The target is an XRE family transcriptional regulator from Betaproteobacteria: MSPFSHSLHSLRVRHGLRQVELAKLIGYEQSYISALEVGLKGPPTDEFLERVSAAMALTDAEKDGLRTAALASQRKLVIEPDAPPDIYWLLSDLRDEVEHLTPLQVRMIRDVLALRGTMHESREPVRRLKRRTSMEAPM

The starting design is an 89-residue minibinder: QDITITRHGPDEFSFYLRLGGYRFFFTYFVNHQLPLNRKRLIVSVVDDSVDTDADVTPSNARILTYTVDTSDAAEVAAIGREIARRIAA

Co-folded model of the target and the binder:
């Protein structure tokens, strides 16, 4: 079940709405809502997200959470061609193992990514751009 | 029985029918994340005894996915009617 499917279901239930009621409010059908919540239909269109946000009067935080969940529900990962070779190898390994990962392995990998982000907090990702290299003085 | 098509966009529509003590909910869409066989028809089969306003979930419905070779709504509706006939048999 995708993060979006879970988020949509949770928001709808928290607002006390049945699928048919939400569908009526946004001009869709109950089966469309069901397909999204079950995860059989892919990430939502922007039009769908806007109509849901308006119909439920979602706060900015709720709207951002729903959009983040929709982004996390994408099943394709596209990298820039100039990504480092080790990133290519990492993705290749992941692609080979994704259907065999245990919940523990997934948690460990996500923990490593979170730790690495913390360890890199002192360095600007955007520094990558062009950045600072043009600002660096040869010594 | 007449099938009414509800459109959600050029690549998405839904329809409904009742047959053999079941309610059948159909959602057609193009799955742009699939390179081949990307035209999908989702069918939710609900026993008529279930409340008409109840949520449609795997707990109260059989949910089936088909690949179809056409985007014409009338042709998809005919396919849906045949699926319903086969399931209700």
């Amino acid at each position: 079940m995708s993060p979006f499917s879970h988020s949509l279901h949770s928001l709808r239930v928290r607002h006390g709405l049945r699928q048919v009621e939400l569908a009526k409010l946004i001009g869709y059908e109950q089966s469309y809502i069901s397909a999204l919540e079950v995860g059989l239909k892919g990430p939502p269109t922007d039009e769908f997200l806007e109509r849901v946000s308006a119909a439920m009067a979602l706060t900015d935080a709720e709207k951002d959470g729903l959009r983040t969940a929709a982004l996390a529900s994408q099943r394709k990962l596209v990298i820039e061609p100039d990504a480092p070779p080790d990133i290519y190898w990492l993705l290749s390994d992941l692609r080979d193992e994704v259907e065999h990962l245990t919940p523990l392995q997934v948690r460990m990998i996500r923990d490593v990514l979170a730790l690495r982000g913390t360890m890199h907090e002192s360095r600007e990702p955007v520094r990558r751009l062009k950045r600072r290299t043009s600002m660096e003085a040869p010594m | 029985q007449d099938i009414t098509i509800t459109r959600h966009g050029p690549d998405e529509f839904s329809f409904y029918l009742r047959l053999g003590g079941y309610r059948f909910f159909f959602t057609y869409f193009v799955n742009h994340q699939l390179p081949l066989n990307r035209k999908r028809l989702i069918v939710s089969v609900v026993d008529d005894s279930v409340d008409t306003d109840a949520d449609v979930t795997p707990s109260n419905a059989r949910i089936l996915t088909y690949t179809v070779d056409t985007s014409d709504a009338a042709e998809v509706a005919a396919i849906g009617r045949e699926i319903a006939r086969r399931i209700a048999a």

The site spans helices and loops of the target. Binder strands lie against target Glu29, Ser31, Tyr32, Leu40 and Lys41. One binder loop runs past target Arg12, Arg18 and Gln19, and another reaches target Arg75. All structures and binding outcomes here are computed predictions, with no assay behind them. Each candidate is made from the best design so far, called the parent, and compared with it.

Problem. What does Q33H+T65E do to the starting design?

Solution. The pair is expected to reduce affinity. In the parent, binder loop residue Gln33 hydrogen-bonds to target Arg75, while Thr65 on the fifth strand only grazes target Leu40. The candidate cannot be placed reliably on the target, and neither mutation can be blamed alone.

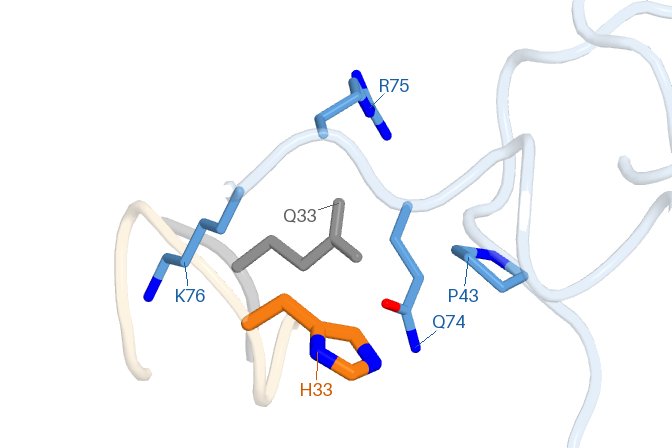
Q33H overlaid on the parent's pose, with the old side chain gray, the new one orange, and target Pro43, Gln74, Arg75 and Lys76 blue. Each close-up shows one of several predicted models, with close polar atoms joined by dashes; the description keeps to bonds found in a majority of the models.

Problem. How does the loop mutation D53P fare?

Solution. It ranks far lower. Binder Asp53 forms a salt bridge with target Arg18 and rests against target Val20. Proline removes the charge and restricts the backbone. Either could matter, but the candidate's pose is too uncertain to tell.

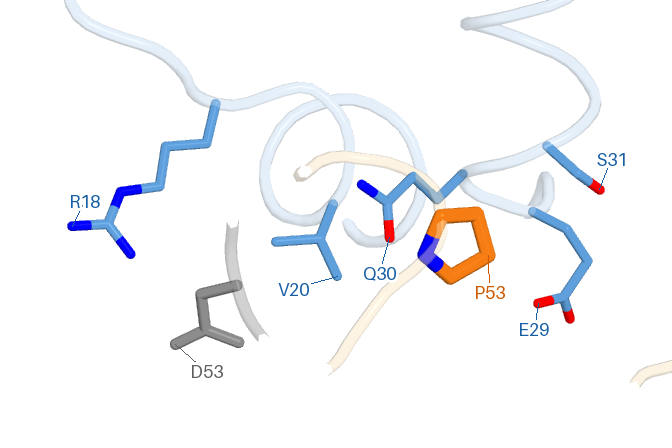
D53P overlaid on the parent's pose, near target Arg18 and Val20.

Problem. What follows from D55I, in the same loop?

Solution. The result is a large predicted loss. Binder Asp55 pairs with target Arg12 and hydrogen-bonds to the backbone of target Gln19. An isoleucine side chain can do neither, which may explain why no dependable pose emerges.

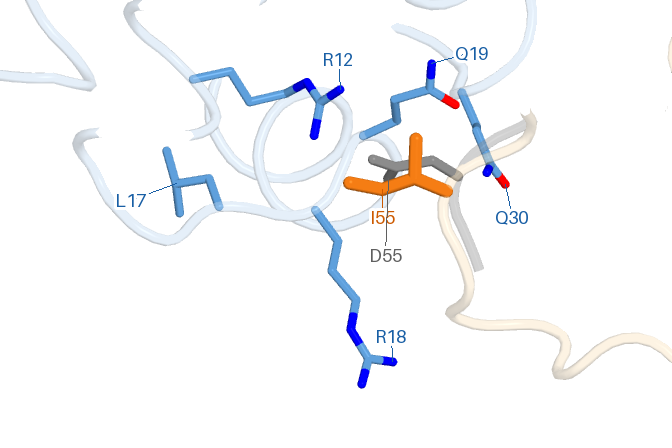
D55I overlaid on the parent's pose, near target Arg12, Arg18 and Gln19.

Problem. How does a polar replacement, D55Q, compare with the parent?

Solution. It comes out far behind in the prediction, again without a trustworthy pose. Glutamine can form hydrogen bonds but is neutral and longer than aspartate, so polarity alone seems insufficient beside target Arg12.

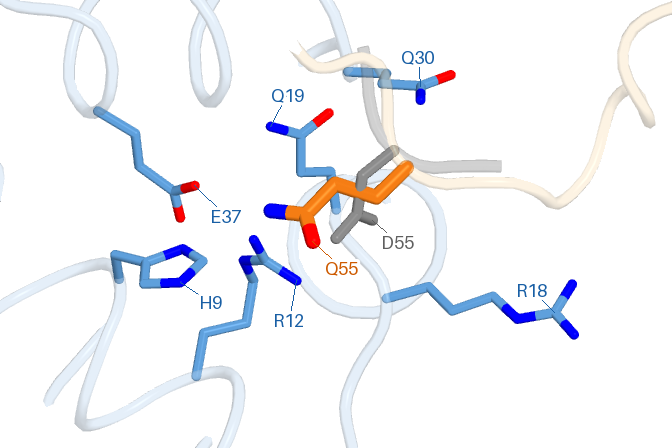
D55Q overlaid on the parent's pose, near target Arg12, Gln19 and Gln30.

Problem. What is the effect of N31D, on the third strand?

Solution. It is expected to enhance affinity greatly, and the candidate becomes the parent. Binder Asn31 hardly meets target Arg75, whereas Asp31 forms a salt bridge with it. The two side chains are nearly the same size, so the added charge is the likely cause.

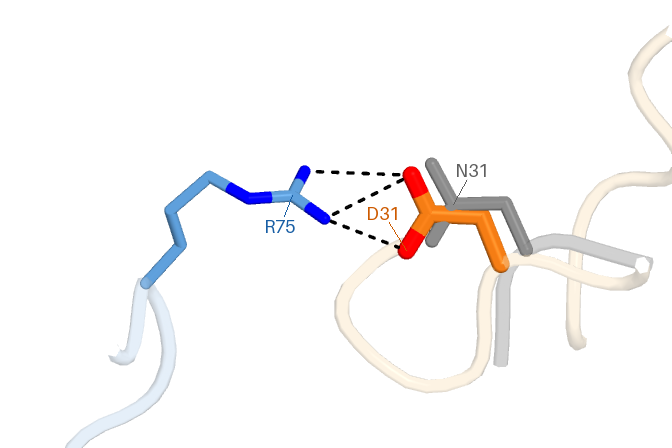
N31D beside target Arg75.

Problem. Where does Y16R, on the second strand, rank?

Solution. It ranks higher and is carried forward. Binder Tyr16 has no lasting contact with the target, but Arg16 makes a salt bridge to target Glu29. A long, positive side chain apparently complements an acid that binder Thr6, His8 and Ser14 already surround.

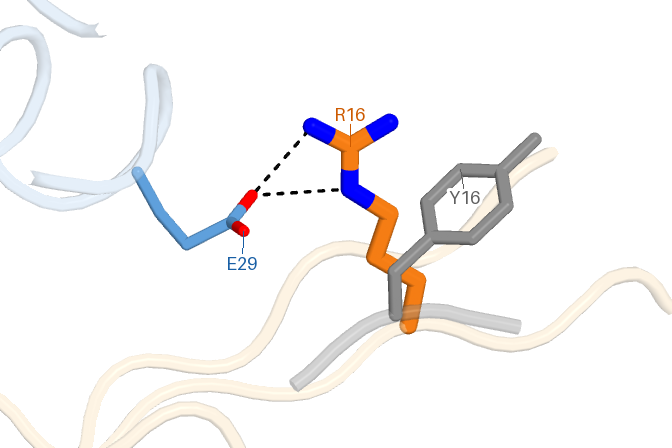
Y16R beside target Glu29.

Problem. What happens with R16Y+D55E?

Solution. This is a large predicted loss, and the binding pose is unresolved. Restoring tyrosine removes the binder's charged partner for target Glu29, while glutamate lengthens the acid facing target Arg12. The reversal probably costs something, but the share due to D55E is not isolated.

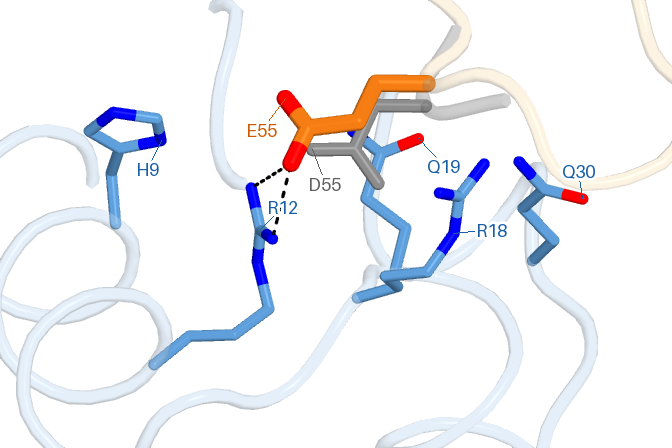
D55E with target Arg12, Arg18 and Gln19.

Problem. How does S44F+T52E perform?

Solution. It comes out ahead in the prediction, and both mutations join the parent. On the fourth strand, binder Ser44 makes no consistent contact, while Phe44 lies against target Ser31, Ser34 and Ala35. In the loop, binder Thr52 brushes target Gln30, and Glu52 has no regular partner. Binder Thr27 also gains a hydrogen bond to the backbone of target Tyr32, as binder Phe25 leaves target Ser31. The ring covering a helical surface is a plausible explanation, though neither mutation is tested alone.

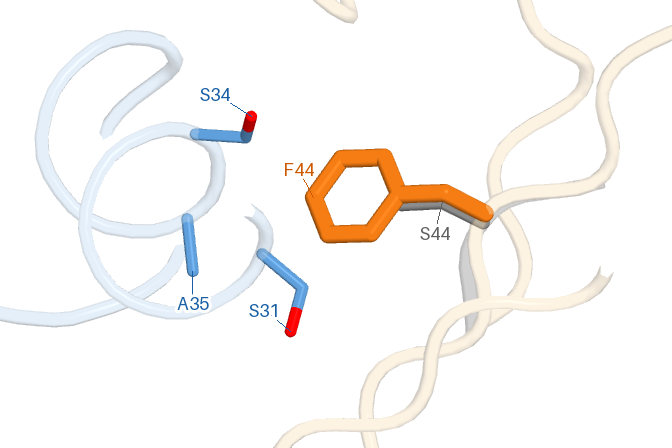
S44F with target Ser31, Ser34 and Ala35.

Problem. What does the loop mutation L34W do?

Solution. Predicted affinity is essentially unchanged, so the parent stays. Leucine and tryptophan both only skim target Arg75, and the larger ring finds no new surface. Binder Gln33 loses its packing against that arginine, at no evident cost.

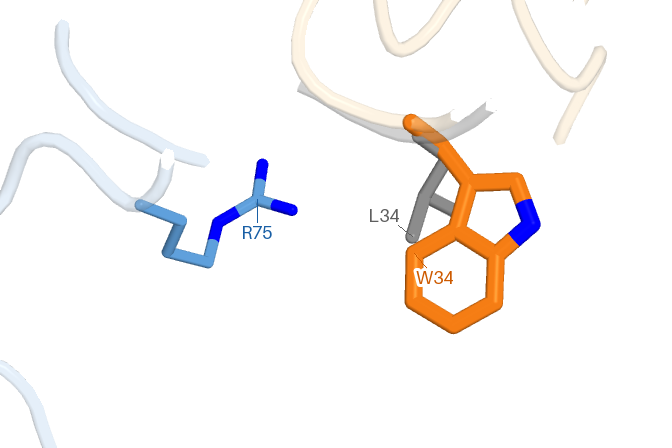
L34W near target Arg75.

Problem. What is the outcome of D31P+D55E?

Solution. The candidate ranks far lower and has no reliable pose. Both binder aspartates form salt bridges in the parent, to target Arg75 and Arg12 respectively. Proline removes one acid and may distort its strand, while glutamate may misplace the other. Their effects cannot be separated.

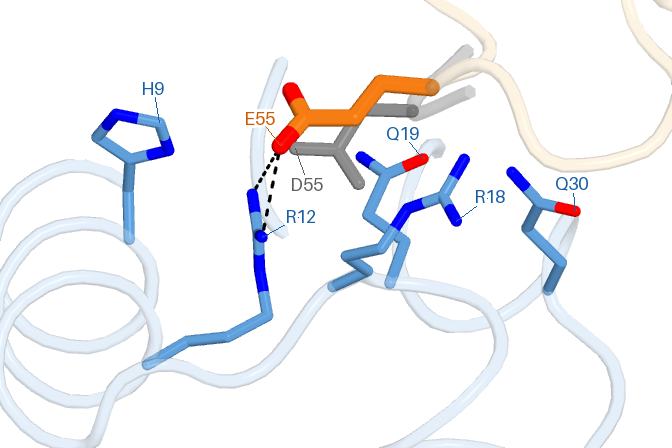
D55E with target Arg12, Gln19 and Gln30.

Problem. How does D31K compare with the parent?

Solution. It is expected to reduce affinity sharply. The salt bridge gives way to a positive lysine close to target Arg75, which presumably repels it. Nearby, binder Gln33 loses its contacts with target Pro43 and Arg75, so the disturbance extends beyond one pair.

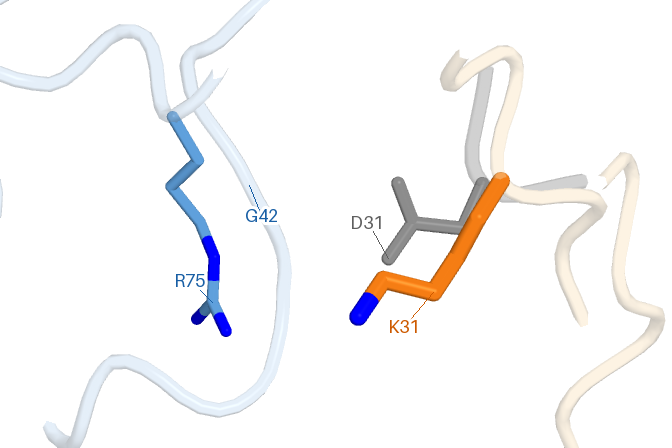
D31K with target Gly42 and Arg75.

Problem. What comes of D51E, in a binder loop?

Solution. It ranks about level and is not kept. Either acid forms a salt bridge with target Arg18, suggesting that this loop and the flexible arginine can accommodate an extra methylene group.

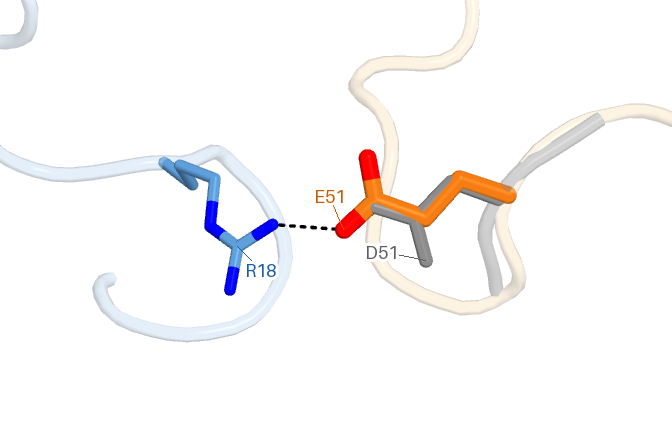
D51E beside target Arg18.

Problem. How does H8L, on the first strand, fare?

Solution. It is a predicted loss. Binder His8 sits against target Tyr28, Glu29 and Tyr32, while leucine keeps only the tyrosines. Binder Thr27 also loses its hydrogen bond to the backbone of target Tyr32. A polar ring may suit this partly aromatic, partly acidic patch better than a plain hydrocarbon.

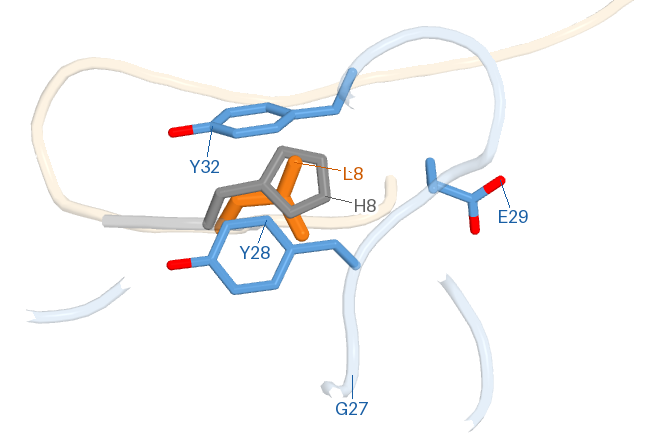
H8L with target Tyr28, Glu29 and Tyr32.

Problem. Where does E12K+I63M rank?

Solution. It falls far behind in the prediction. On the second strand, binder Glu12 hydrogen-bonds to target Tyr32 and pairs with target Lys41. Lysine loses both interactions, although it still touches the tyrosine. On the fifth strand, binder Met63 packs against target Val38 and Leu40, which Ile63 scarcely reaches. The lost polar contacts are the likelier cause, but the pair leaves that unproven.

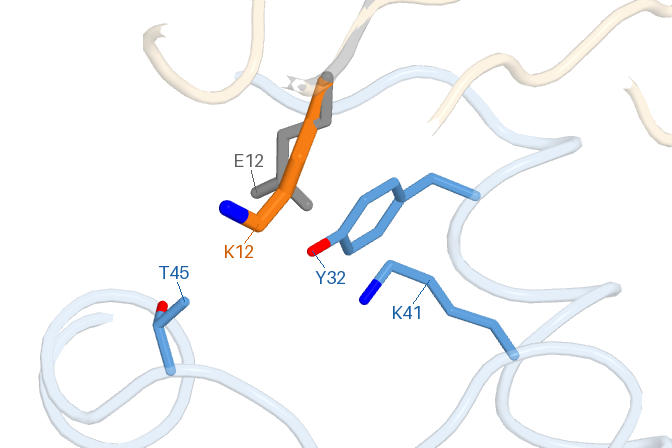
E12K with target Tyr32, Lys41 and Thr45.

Problem. What is the effect of R86A, in the binder's helix?

Solution. The prediction hardly moves, and the parent is retained. Neither arginine nor alanine keeps any contact with the target here, which fits a position outside the interface.

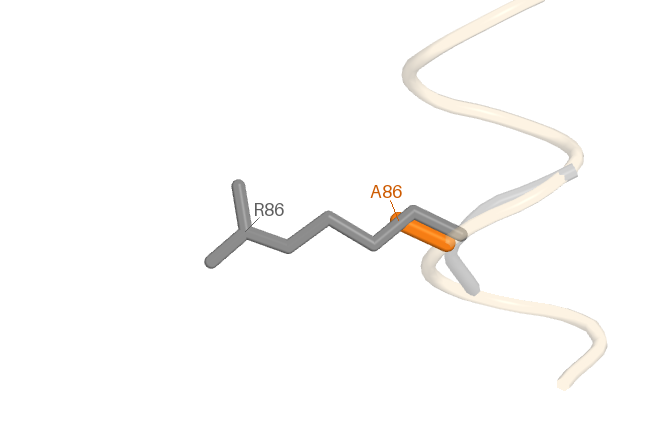
R86A, with no target residue near enough to draw.

Problem. What happens with D31W?

Solution. It ranks lower. Binder Trp31 spreads over target Leu40, Lys41, Gly42 and Arg75, but the salt bridge is gone, and binder Gln33 loses its hold on that arginine. Broader packing apparently does not repay those polar interactions.

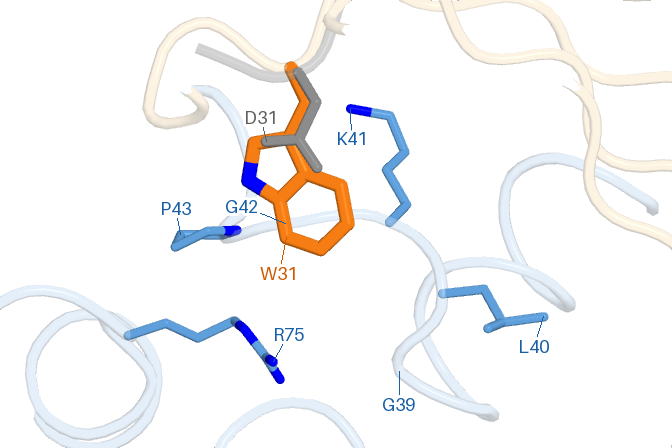
D31W with target Leu40, Lys41, Gly42 and Arg75.

Problem. How does Q33T perform?

Solution. The mutation is expected to reduce affinity. In this parent, binder Gln33 rests on target Pro43 and Arg75 and hydrogen-bonds to the arginine's backbone. Threonine still touches and hydrogen-bonds to the arginine, but misses its backbone and the proline, probably for lack of reach.

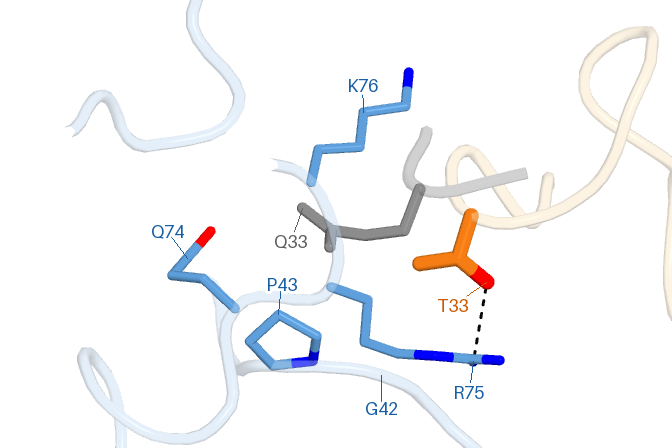
Q33T with target Pro43 and Arg75.

Problem. What does F29L do on the third strand?

Solution. It comes out behind in the prediction. Binder Phe29 lies against target Lys41, and leucine keeps that contact while adding target Tyr32. Binder Thr27, however, loses its packing on that tyrosine and its bond to the tyrosine's backbone, while binder Phe25 regains target Ser31. The smaller residue may let the strand settle less favorably.

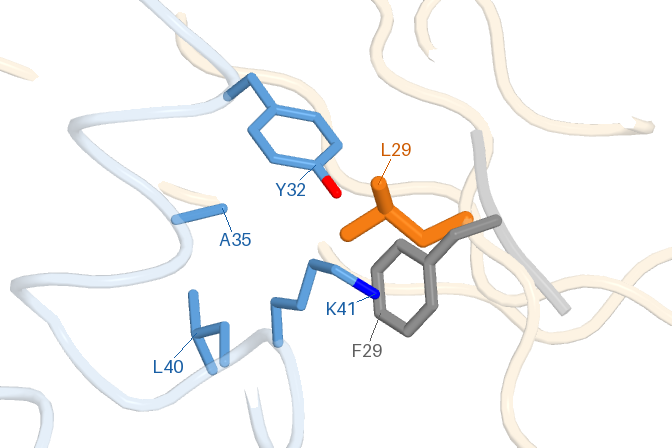
F29L with target Tyr32, Leu40 and Lys41.

The best design overall carries Y16R+N31D+S44F+T52E, ranks far higher than the start and has a confidently predicted interface: QDITITRHGPDEFSFRLRLGGYRFFFTYFVDHQLPLNRKRLIVFVVDDSVDEDADVTPSNARILTYTVDTSDAAEVAAIGREIARRIAA

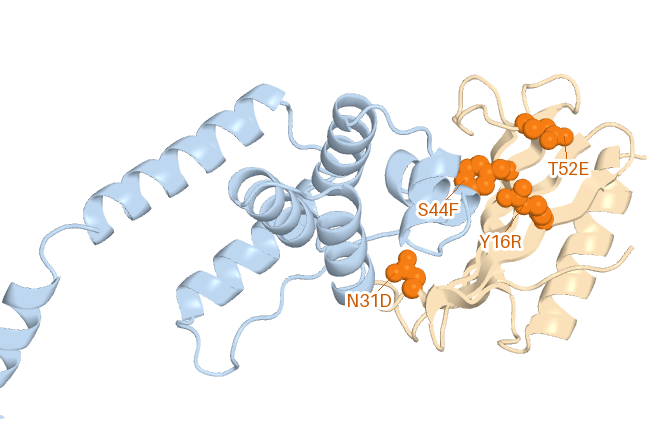
The final complex, with the target pale blue, the binder pale orange and side chains that differ from the start as orange spheres.

The predictions favor a binder that matches this target's charges. The clearest cases are binder Asp31 opposite target Arg75 and binder Asp55 opposite target Arg12, followed by binder Arg16 opposite target Glu29. Binder Glu12 beside target Tyr32 and Lys41 also looks worth keeping, on the evidence of a double mutation. Either acid serves at binder position 51. Aspartate is the safer choice at 55, although glutamate there is only tried alongside other mutations.

Between these charges, the predictions favor binder His8 against the target's tyrosines, Phe29 against its lysine, and the long, polar Gln33 reaching the backbone of target Arg75. Binder Phe44 over the target helix probably helps as well, and the bond from binder Thr27 to the backbone of target Tyr32 tends to accompany higher rank.

The changes to avoid are a positive charge facing target Arg75, neutral replacements for binder Asp31 or Asp55, and proline at binder position 53. Extra bulk or a wider contact area does not by itself bring a predicted gain.